Q: The target is Diflavin flavoprotein A 1 from Planctomycetota, with this sequence: MSDGNGTFRDAIAAVLGRTPSGLYILVAGDGDGEQTGMLASWVQQASFDPPAVTVAVNKSRYLNDWLGKSPQVVLNLLGESQKQFLGHFGRGFEPGEAAFDGIATTQATNGLPALTDALGYLEGNVTGQVDAGDHMVYVVEITAAGHGEALSSERPWVHIRKNGFSY

The starting minibinder is: GSSSSEFDYYWERLLDLARRAVAAEERGDLEEARRLLREMKEVARKIGQFERSDISLAAYLASMDEEDHYEEKMDLARELAKQ

Predicted starting complex, target first:
């Protein structure tokens, strides 16, 4: 009994699609005054000491070049009700576009914008990376955090798909 | 560039569809509202082909392809209509 590559990928896609992830806005700068924000869901806690997460980013994104030049990031955790951030950041932004127009922000201690309305945010630095294939996986050591008002009261956004080979 | 101009065309088209879907719902024309939400999904798919983000509006809408997610899609339309 063989169905070749199609059955293999279908089985994997079904399981990966049901593997839940959060939803975040990943904020980064180019080290030269440009800043942007991108929706990301592949953020996972990786260490208690130092506190650290992994963040996977598609290799085709210019953000990979930016992270190579400037390691500071902010990760903004989104709540299940916050479709305004999906509406705003879901378009995607090219370098030079004003990613934060109309978005309430505060300045994180590392100088990057953090979203005031997020459930909370983490500040960190990329300290390493692993080539996973079509994504680069960054290790981010966390250096500070901010709490939003709804951190403990609103459920975080849980992203689940039917097909794990797509976002 | 021409790709930036083409992106702006589809983006403005998406916003127009969202506003019209909200208006259709407000007047009770739910068949028209659903039609406009389907058109929004197709325009979002075209926007997604510009590959500006990992997760995008196209990816979000595609995650609901096999189920009727009217309220979720309309909530997104309401947020887009504010822009």
């Amino acid at each position: 009994m063989s169905d070749g590559n199609g059955t293999f990928r279908d089985a994997i896609a079904a399981v990966l699609g049901r593997t839940p992830s959060g939803l975040y806005i990943l904020v980064a700068g180019d080290g030269d005054g440009e800043q942007t924000g991108m929706l990301a869901s592949w953020v996972q806690q990786a260490s208690f000491d130092p506190p650290a997460v992994t963040v996977a980013v598609n290799k085709s994104r210019y953000l990979n070049d930016w992270l190579g030049k400037s390691p500071q990031v902010v990760l903004n955790l989104l709540g299940e009700s916050q479709k305004q951030f999906l509406g705003h950041f879901g378009r995607g932004f090219e370098p030079g576009e004003a990613a934060f127009d109309g978005i309430a922000t505060t300045q994180a201690t590392n100088g990057l914008p953090a979203l005031t309305d997020a459930l909370g945010y983490l500040e960190g630095n990329v300290t390493g990376q692993v080539d996973a294939g079509d994504h680069m996986v960054y290790v981010v050591e966390i250096t500070a955090a901010g709490h939003g008002e709804a951190l403990s009261s609103e459920r975080p956004w849980v992203h689940i798909r039917k097909n794990g080979f797509s976002y | 560039g021409s790709s930036s101009s083409e992106f702006d065309y589809y983006w403005e088209r998406l916003l127009d569809l969202a506003r019209r879907a909200v208006a259709a719902e407000e007047r009770g024309d739910l068949e028209e509202a659903r039609r406009l939400l389907r058109e929004m999904k197709e325009v979002a798919r075209k926007i997604g082909q510009f590959e500006r983000s990992d997760i995008s509006l196209a990816a979000y809408l595609a995650s609901m392809d096999e189920e009727d997610h009217y309220e979720e899609k309309m909530d997104l339309a309401r947020e887009l209509a504010k822009q």

A: All structures and effects on binding discussed here are computed estimates, with no experimental test behind them.

Q: What does W11->E/E51->N do to the binder in round 1?

A: It is expected to hurt badly, so the starting design remains the template, the best design so far. In that design, W11 rests against target R91 and E51 has a backbone hydrogen bond to target R61. The variant cannot be placed reliably on the target, leaving its contacts and each mutation's share unknown.

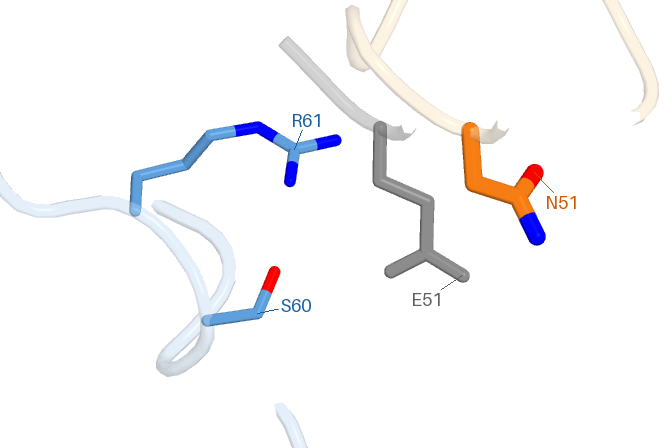
Binder mutation E51->N near target S60 and R61, with the old side chain in gray, the new one in orange and target residues in blue. Throughout, dashed lines are the polar contacts of just the one model drawn; the description keeps to bonds found in a majority of the models.

Q: How about F7->W/D75->S in round 2?

A: This pair is expected to hurt. In the template, F7 in the first helix touches target R91, and D75 in the fourth touches target K83. A bulkier ring or the loss of an acid near lysine could be responsible, but there is no dependable model of the new complex.

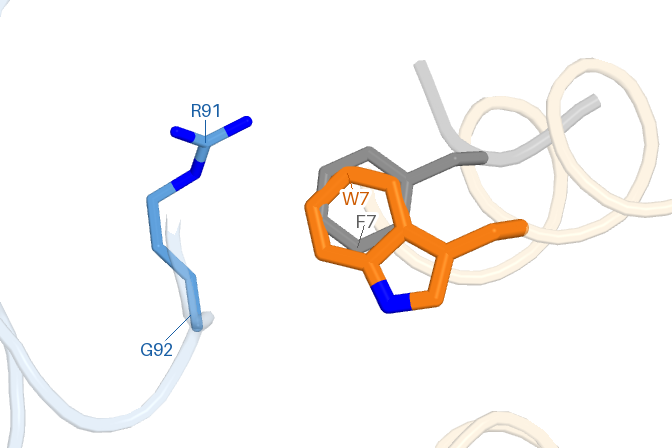
Binder mutation F7->W with target R91 and G92.

Q: Round 3 tries F7->Y/E66->D. What happens?

A: These mutations are also expected to hurt. One adds a hydroxyl to the ring beside target R91, and the other shortens a loop acid that meets target K162. Both are chemically modest, yet the binder's placement becomes uncertain, so contacts cannot explain the result.

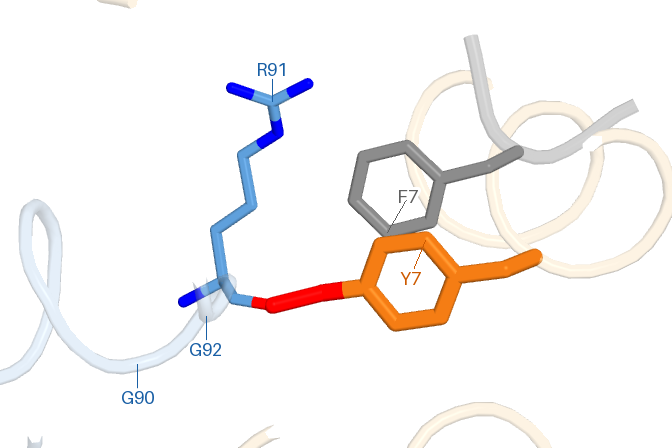
Binder mutation F7->Y with target G90, R91 and G92.

Q: And S56->G alone, in round 4?

A: It is expected to hurt. The binder's loop serine only grazes target L86 and G90, while glycine brushes target L23 and H159. Despite new contacts elsewhere, nearby binder D54 loses its salt bridge to target R61 and its hydrogen bond to the target N58 backbone. Glycine may loosen a loop that positions these neighbors.

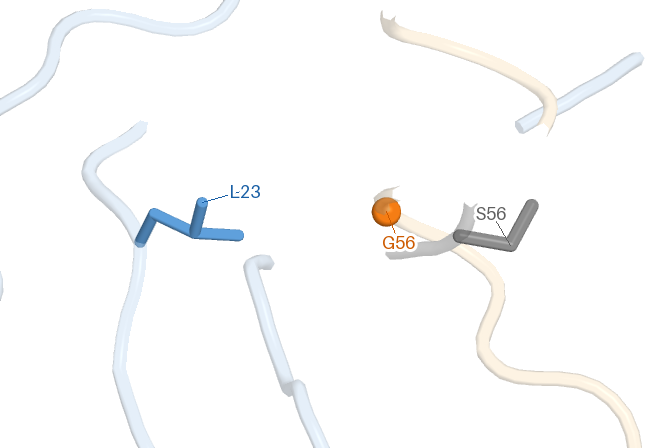
Binder mutation S56->G near target L23, with the old binder overlaid on the new pose.

Q: What comes of D54->E/L57->F in round 5?

A: The combination is expected to hurt. Binder E54 keeps the salt bridge with target R61 but lacks aspartate's hydrogen bond to the target N58 backbone. In the binder's third helix, F57 still touches target G90 but gives up leucine's backbone bond to it and the contact with target L86. Either replacement may be too large.

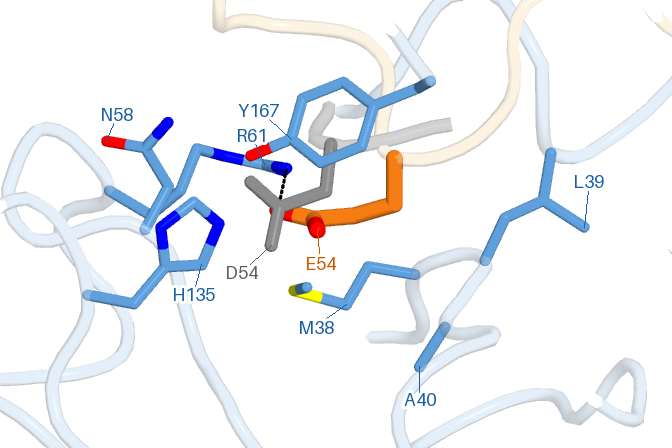
Binder mutation D54->E with target residues including M38, N58, R61 and Y167.

Q: Round 6 brings L57->I/D75->E. How does it fare?

A: It is expected to help, and becomes the template. Binder I57 retains the packing against target L86 and G90, though the backbone bond to G90 is absent here. Binder E75 forms a salt bridge with target K83, which the shorter aspartate only touched. Salt bridges also appear from binder E51 to target R61 and binder D65 to target K162. Glutamate's reach is a plausible reason, but neither mutation is tried alone.

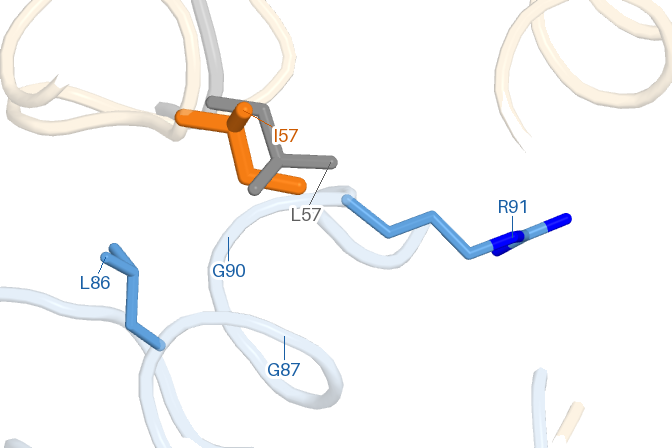
Binder mutation L57->I with target L86, G87, G90 and R91.

Q: What about S56->G/S63->D in round 7?

A: Together they are expected to hurt, and neither is kept. Binder S63 hardly meets the target, whereas D63 lies against target R161 and K162 and hydrogen bonds to the latter's backbone. Binder position 56 stays marginal, but binder E51 and S53 lose their bonds to target R61. Given round 4, glycine is the likelier cause.

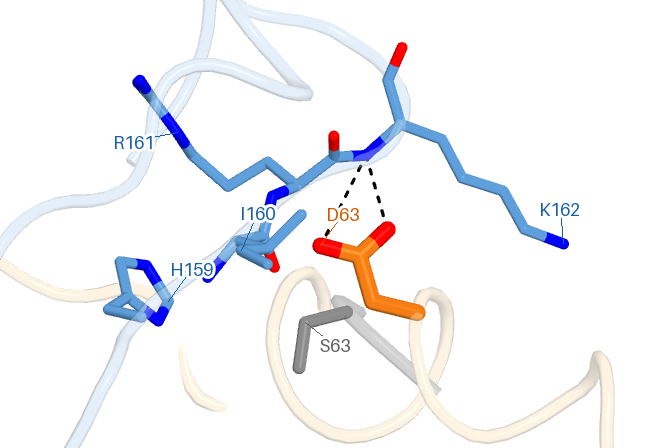
Binder mutation S63->D with target H159, I160, R161 and K162.

Q: What is the prediction for R52->E/Y60->W in round 8?

A: It is expected to hurt severely. Template R52 forms salt bridges with target E94 and E97, despite lying near the positive target R91, so an acid there could be repelled. Template Y60 fits against target K83, L86 and W157, where tryptophan might crowd. With no trustworthy pose for the variant, both ideas remain inferences.

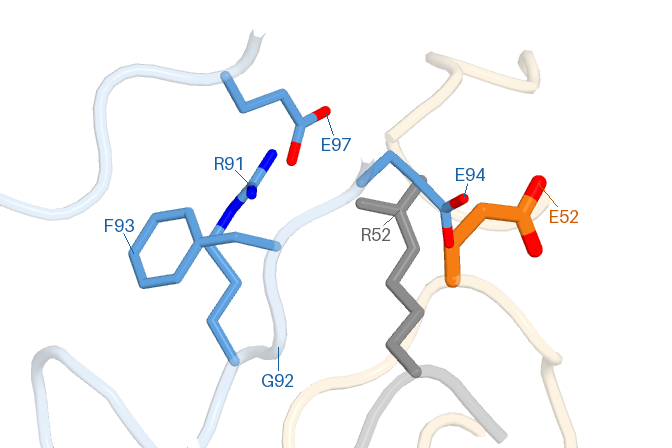
Binder mutation R52->E near target R91, E94 and E97, with the variant overlaid on the earlier design's pose.

Q: And W11->F/I57->F in round 9?

A: This too is expected to hurt a great deal. The template sets W11 against target R91 and I57 against target L86 and G90; where the phenylalanines would sit is unresolved. Binder F57 also appears in the setback of round 5, hinting at a poor fit, though it always comes with another mutation.

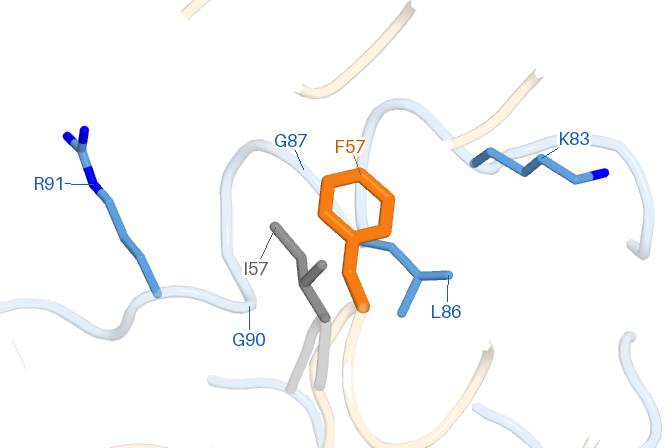
Binder mutation I57->F with target residues including L86, G87 and G90.

Q: Round 10 combines S63->D/K73->I. What follows?

A: The pair is expected to help greatly, and both enter the template. Binder D63 replaces serine's glancing contacts with packing against target K162 and a hydrogen bond to its backbone, a natural role for a carboxylate. Binder position 73, in the fourth helix, has no lasting target contact before or after. Binder I55 gains contact with target S41 and Y167, while the salt bridges from binder E51 and D65 disappear. The aspartate offers the visible explanation, but the new isoleucine could act through the binder's fold.

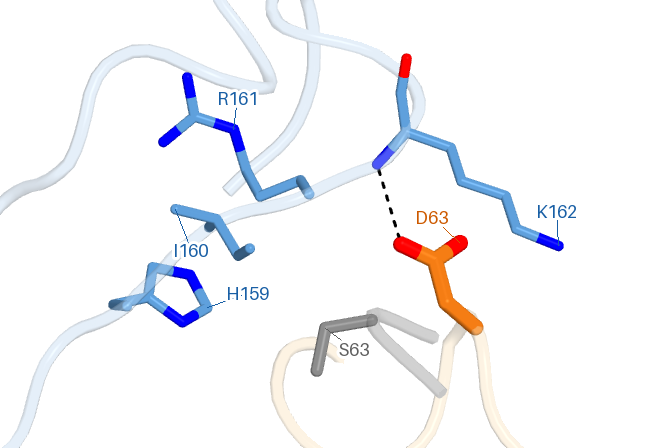
Binder mutation S63->D beside the target stretch from H159 to K162.

Q: What does I55->D do in round 11?

A: It is expected to help, and is carried forward. Binder I55 nestles among target L23, L39, A40, S41 and Y167. Aspartate keeps those contacts and adds hydrogen bonds to the side chain and backbone of target S41, plus a backbone-to-backbone bond with target L39. The site looks largely hydrophobic, but its polar groups apparently reward a short hydrogen bond acceptor.

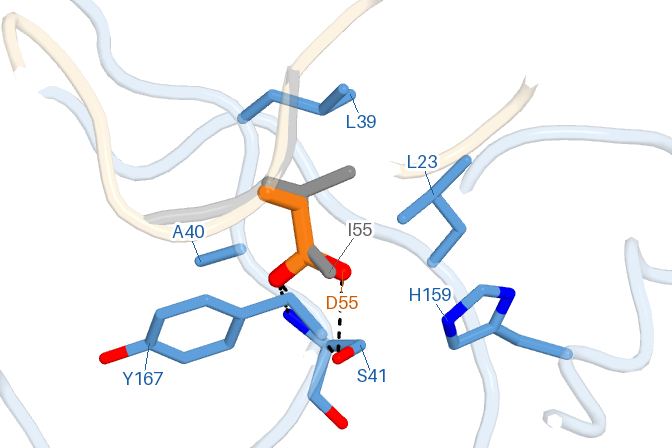
Binder mutation I55->D with target residues including L23, L39, S41 and Y167.

Q: How does R52->G/D55->I turn out in round 12?

A: It is expected to hurt sharply. Binder G52 makes a backbone hydrogen bond to target S60 but forfeits arginine's salt bridges with target E94 and E97. Restoring binder I55 removes the hydrogen bonds to target L39 and S41. Round 11 suggests that reversal is costly, and losing arginine probably adds to it.

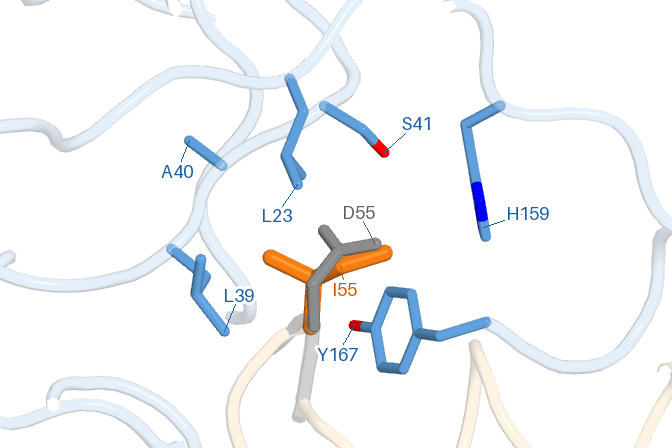
Binder mutation D55->I with target residues including L39, A40, S41 and H159.

Q: What about E51->Y/R52->K in round 13?

A: These are expected to hurt heavily. The binder shifts, and neither new residue holds a steady contact, so binder E51's backbone bond to target R61 and binder R52's bridges to target E94 and E97 are gone. Positive charge alone may be insufficient without arginine's reach and shape, although tyrosine could also drive the shift.

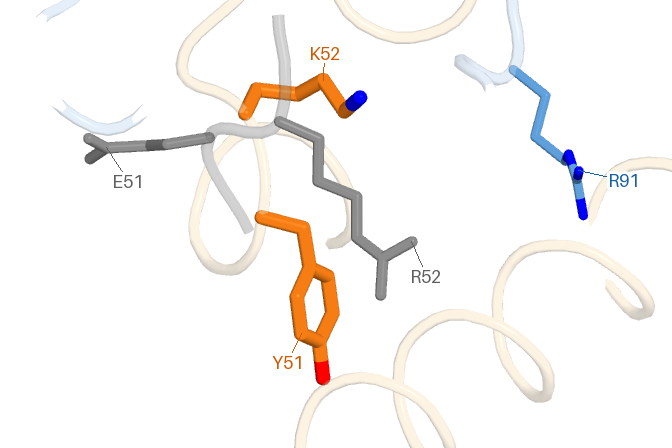
Binder mutations E51->Y/R52->K near target R91, with the old binder overlaid on the new pose.

Q: Round 14 changes only S53->Y. What is the effect?

A: On its own, it is expected to hurt greatly. Binder S53 has a backbone hydrogen bond to target R61, whereas tyrosine leans on target R91. Its neighbors rearrange: binder R52 takes over from E51 in bonding to target R61, and binder D55 leaves target L23. A large ring seems to disturb how this loop sits.

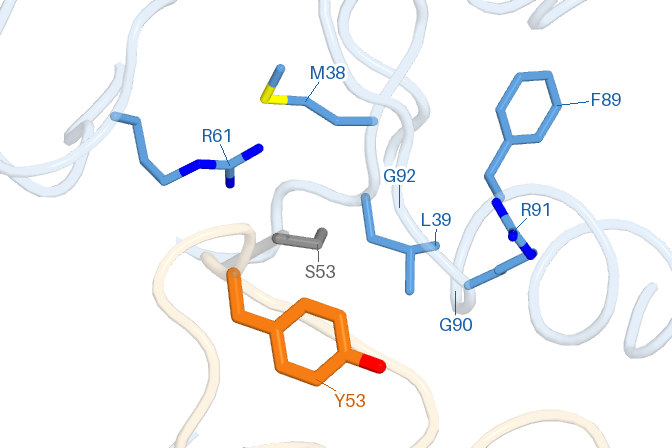
Binder mutation S53->Y with target residues including R61, G90 and R91.

Q: And E75->K/E79->D in round 15?

A: The pair is expected to hurt substantially. Binder K75 still touches target K83, but a like charge replaces the salt bridge. Binder D79 keeps glutamate's contacts with target K83 and Q84 and adds a hydrogen bond to the latter's backbone. Charge reversal is the more obvious suspect, though binder D55 also loses its backbone bond to target L39.

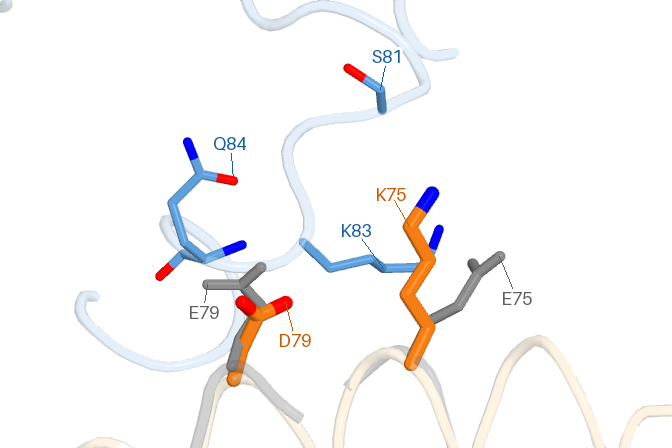
Binder mutations E75->K/E79->D with target S81, K83 and Q84.

Q: What happens with D63->E/E79->P in round 16?

A: They are expected to hurt badly. Binder E63 hydrogen bonds to target S166 instead of the target K162 backbone. Binder P79 stays against target K83 but loses target Q84. The longer acid may overshoot its site, and proline may distort the fourth helix; these effects cannot be separated.

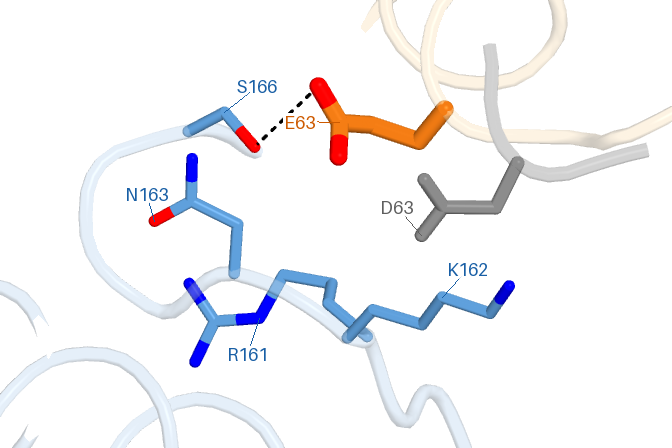
Binder mutation D63->E with target R161, K162, N163 and S166.

Q: How about D63->I/E79->A in round 17?

A: Again, the mutations are expected to hurt by a wide margin. The side chain of binder I63 cannot hydrogen bond and only skims target H159 through K162, while binder A79 touches target K83 but misses Q84. Alanine suits helices, so proline's helix breaking is unlikely to be the whole story at these positions.

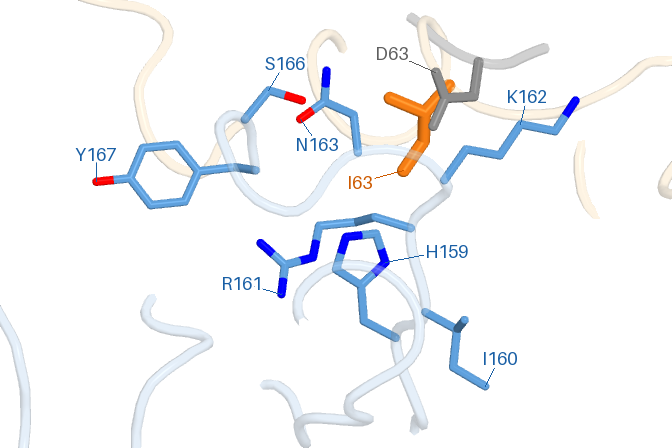
Binder mutation D63->I with target residues including H159, R161 and K162.

Q: Round 18 tries E51->Y/Q83->S. What does that give?

A: It is expected to hurt. Binder Y51 preserves the backbone bond to target R61, but the binder's terminal S83 loses glutamine's hydrogen bond to the target G87 backbone. Backbone bonds from binder S53 to target R61 and binder D55 to target L39 also vanish, so either mutation could contribute.

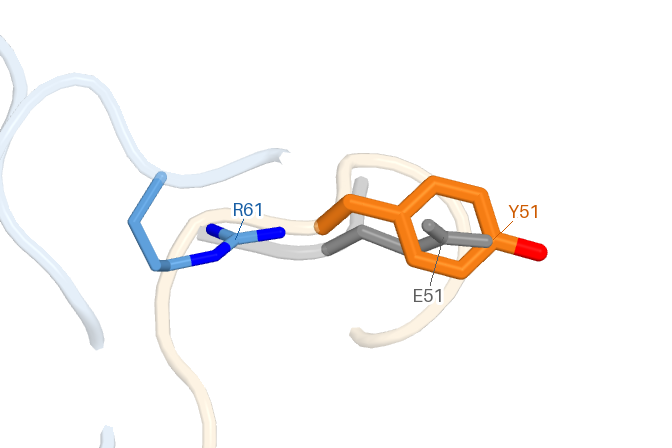
Binder mutation E51->Y with target R61.

Q: Which design comes out best overall?

A: The template from round 11, carrying I55->D/L57->I/S63->D/K73->I/D75->E. Together these mutations are expected to help greatly relative to the start, and the interface is modeled with confidence. Its sequence is: GSSSSEFDYYWERLLDLARRAVAAEERGDLEEARRLLREMKEVARKIGQFERSDDSIAAYLADMDEEDHYEEIMELARELAKQ

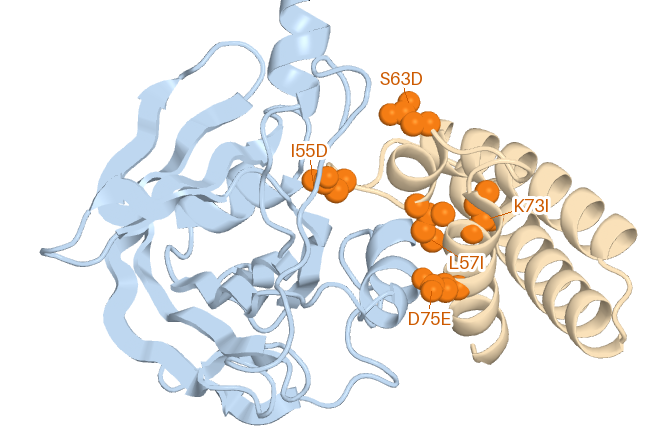
The whole final complex, with the target in pale blue, the binder in pale orange and side chains that differ from the start as orange spheres.

Q: So what does this target want from a binder?

A: The predictions favor a polar binder loop, with R52 pairing with target E94 and E97, a small S53, D54 engaging target N58 and R61, and D55 hydrogen bonding to target S41. Only that last aspartate has its gain isolated by a single mutation.

Beyond the loop, they favor aliphatic binder I57 against target L86 and G90, aromatic binder Y60 by target L86 and W157, and binder F7 and W11 against target R91. Acid length seems to matter, with a short binder D63 at the target K162 backbone and longer binder E75 and E79 near target K83 and Q84.

In the binder, the predictions most directly disfavor glycine at 56 and tyrosine at 53. Paired mutations also caution against replacing R52, lengthening D54 or D63, shortening E79, or placing phenylalanine at 57 or a positive charge at 75.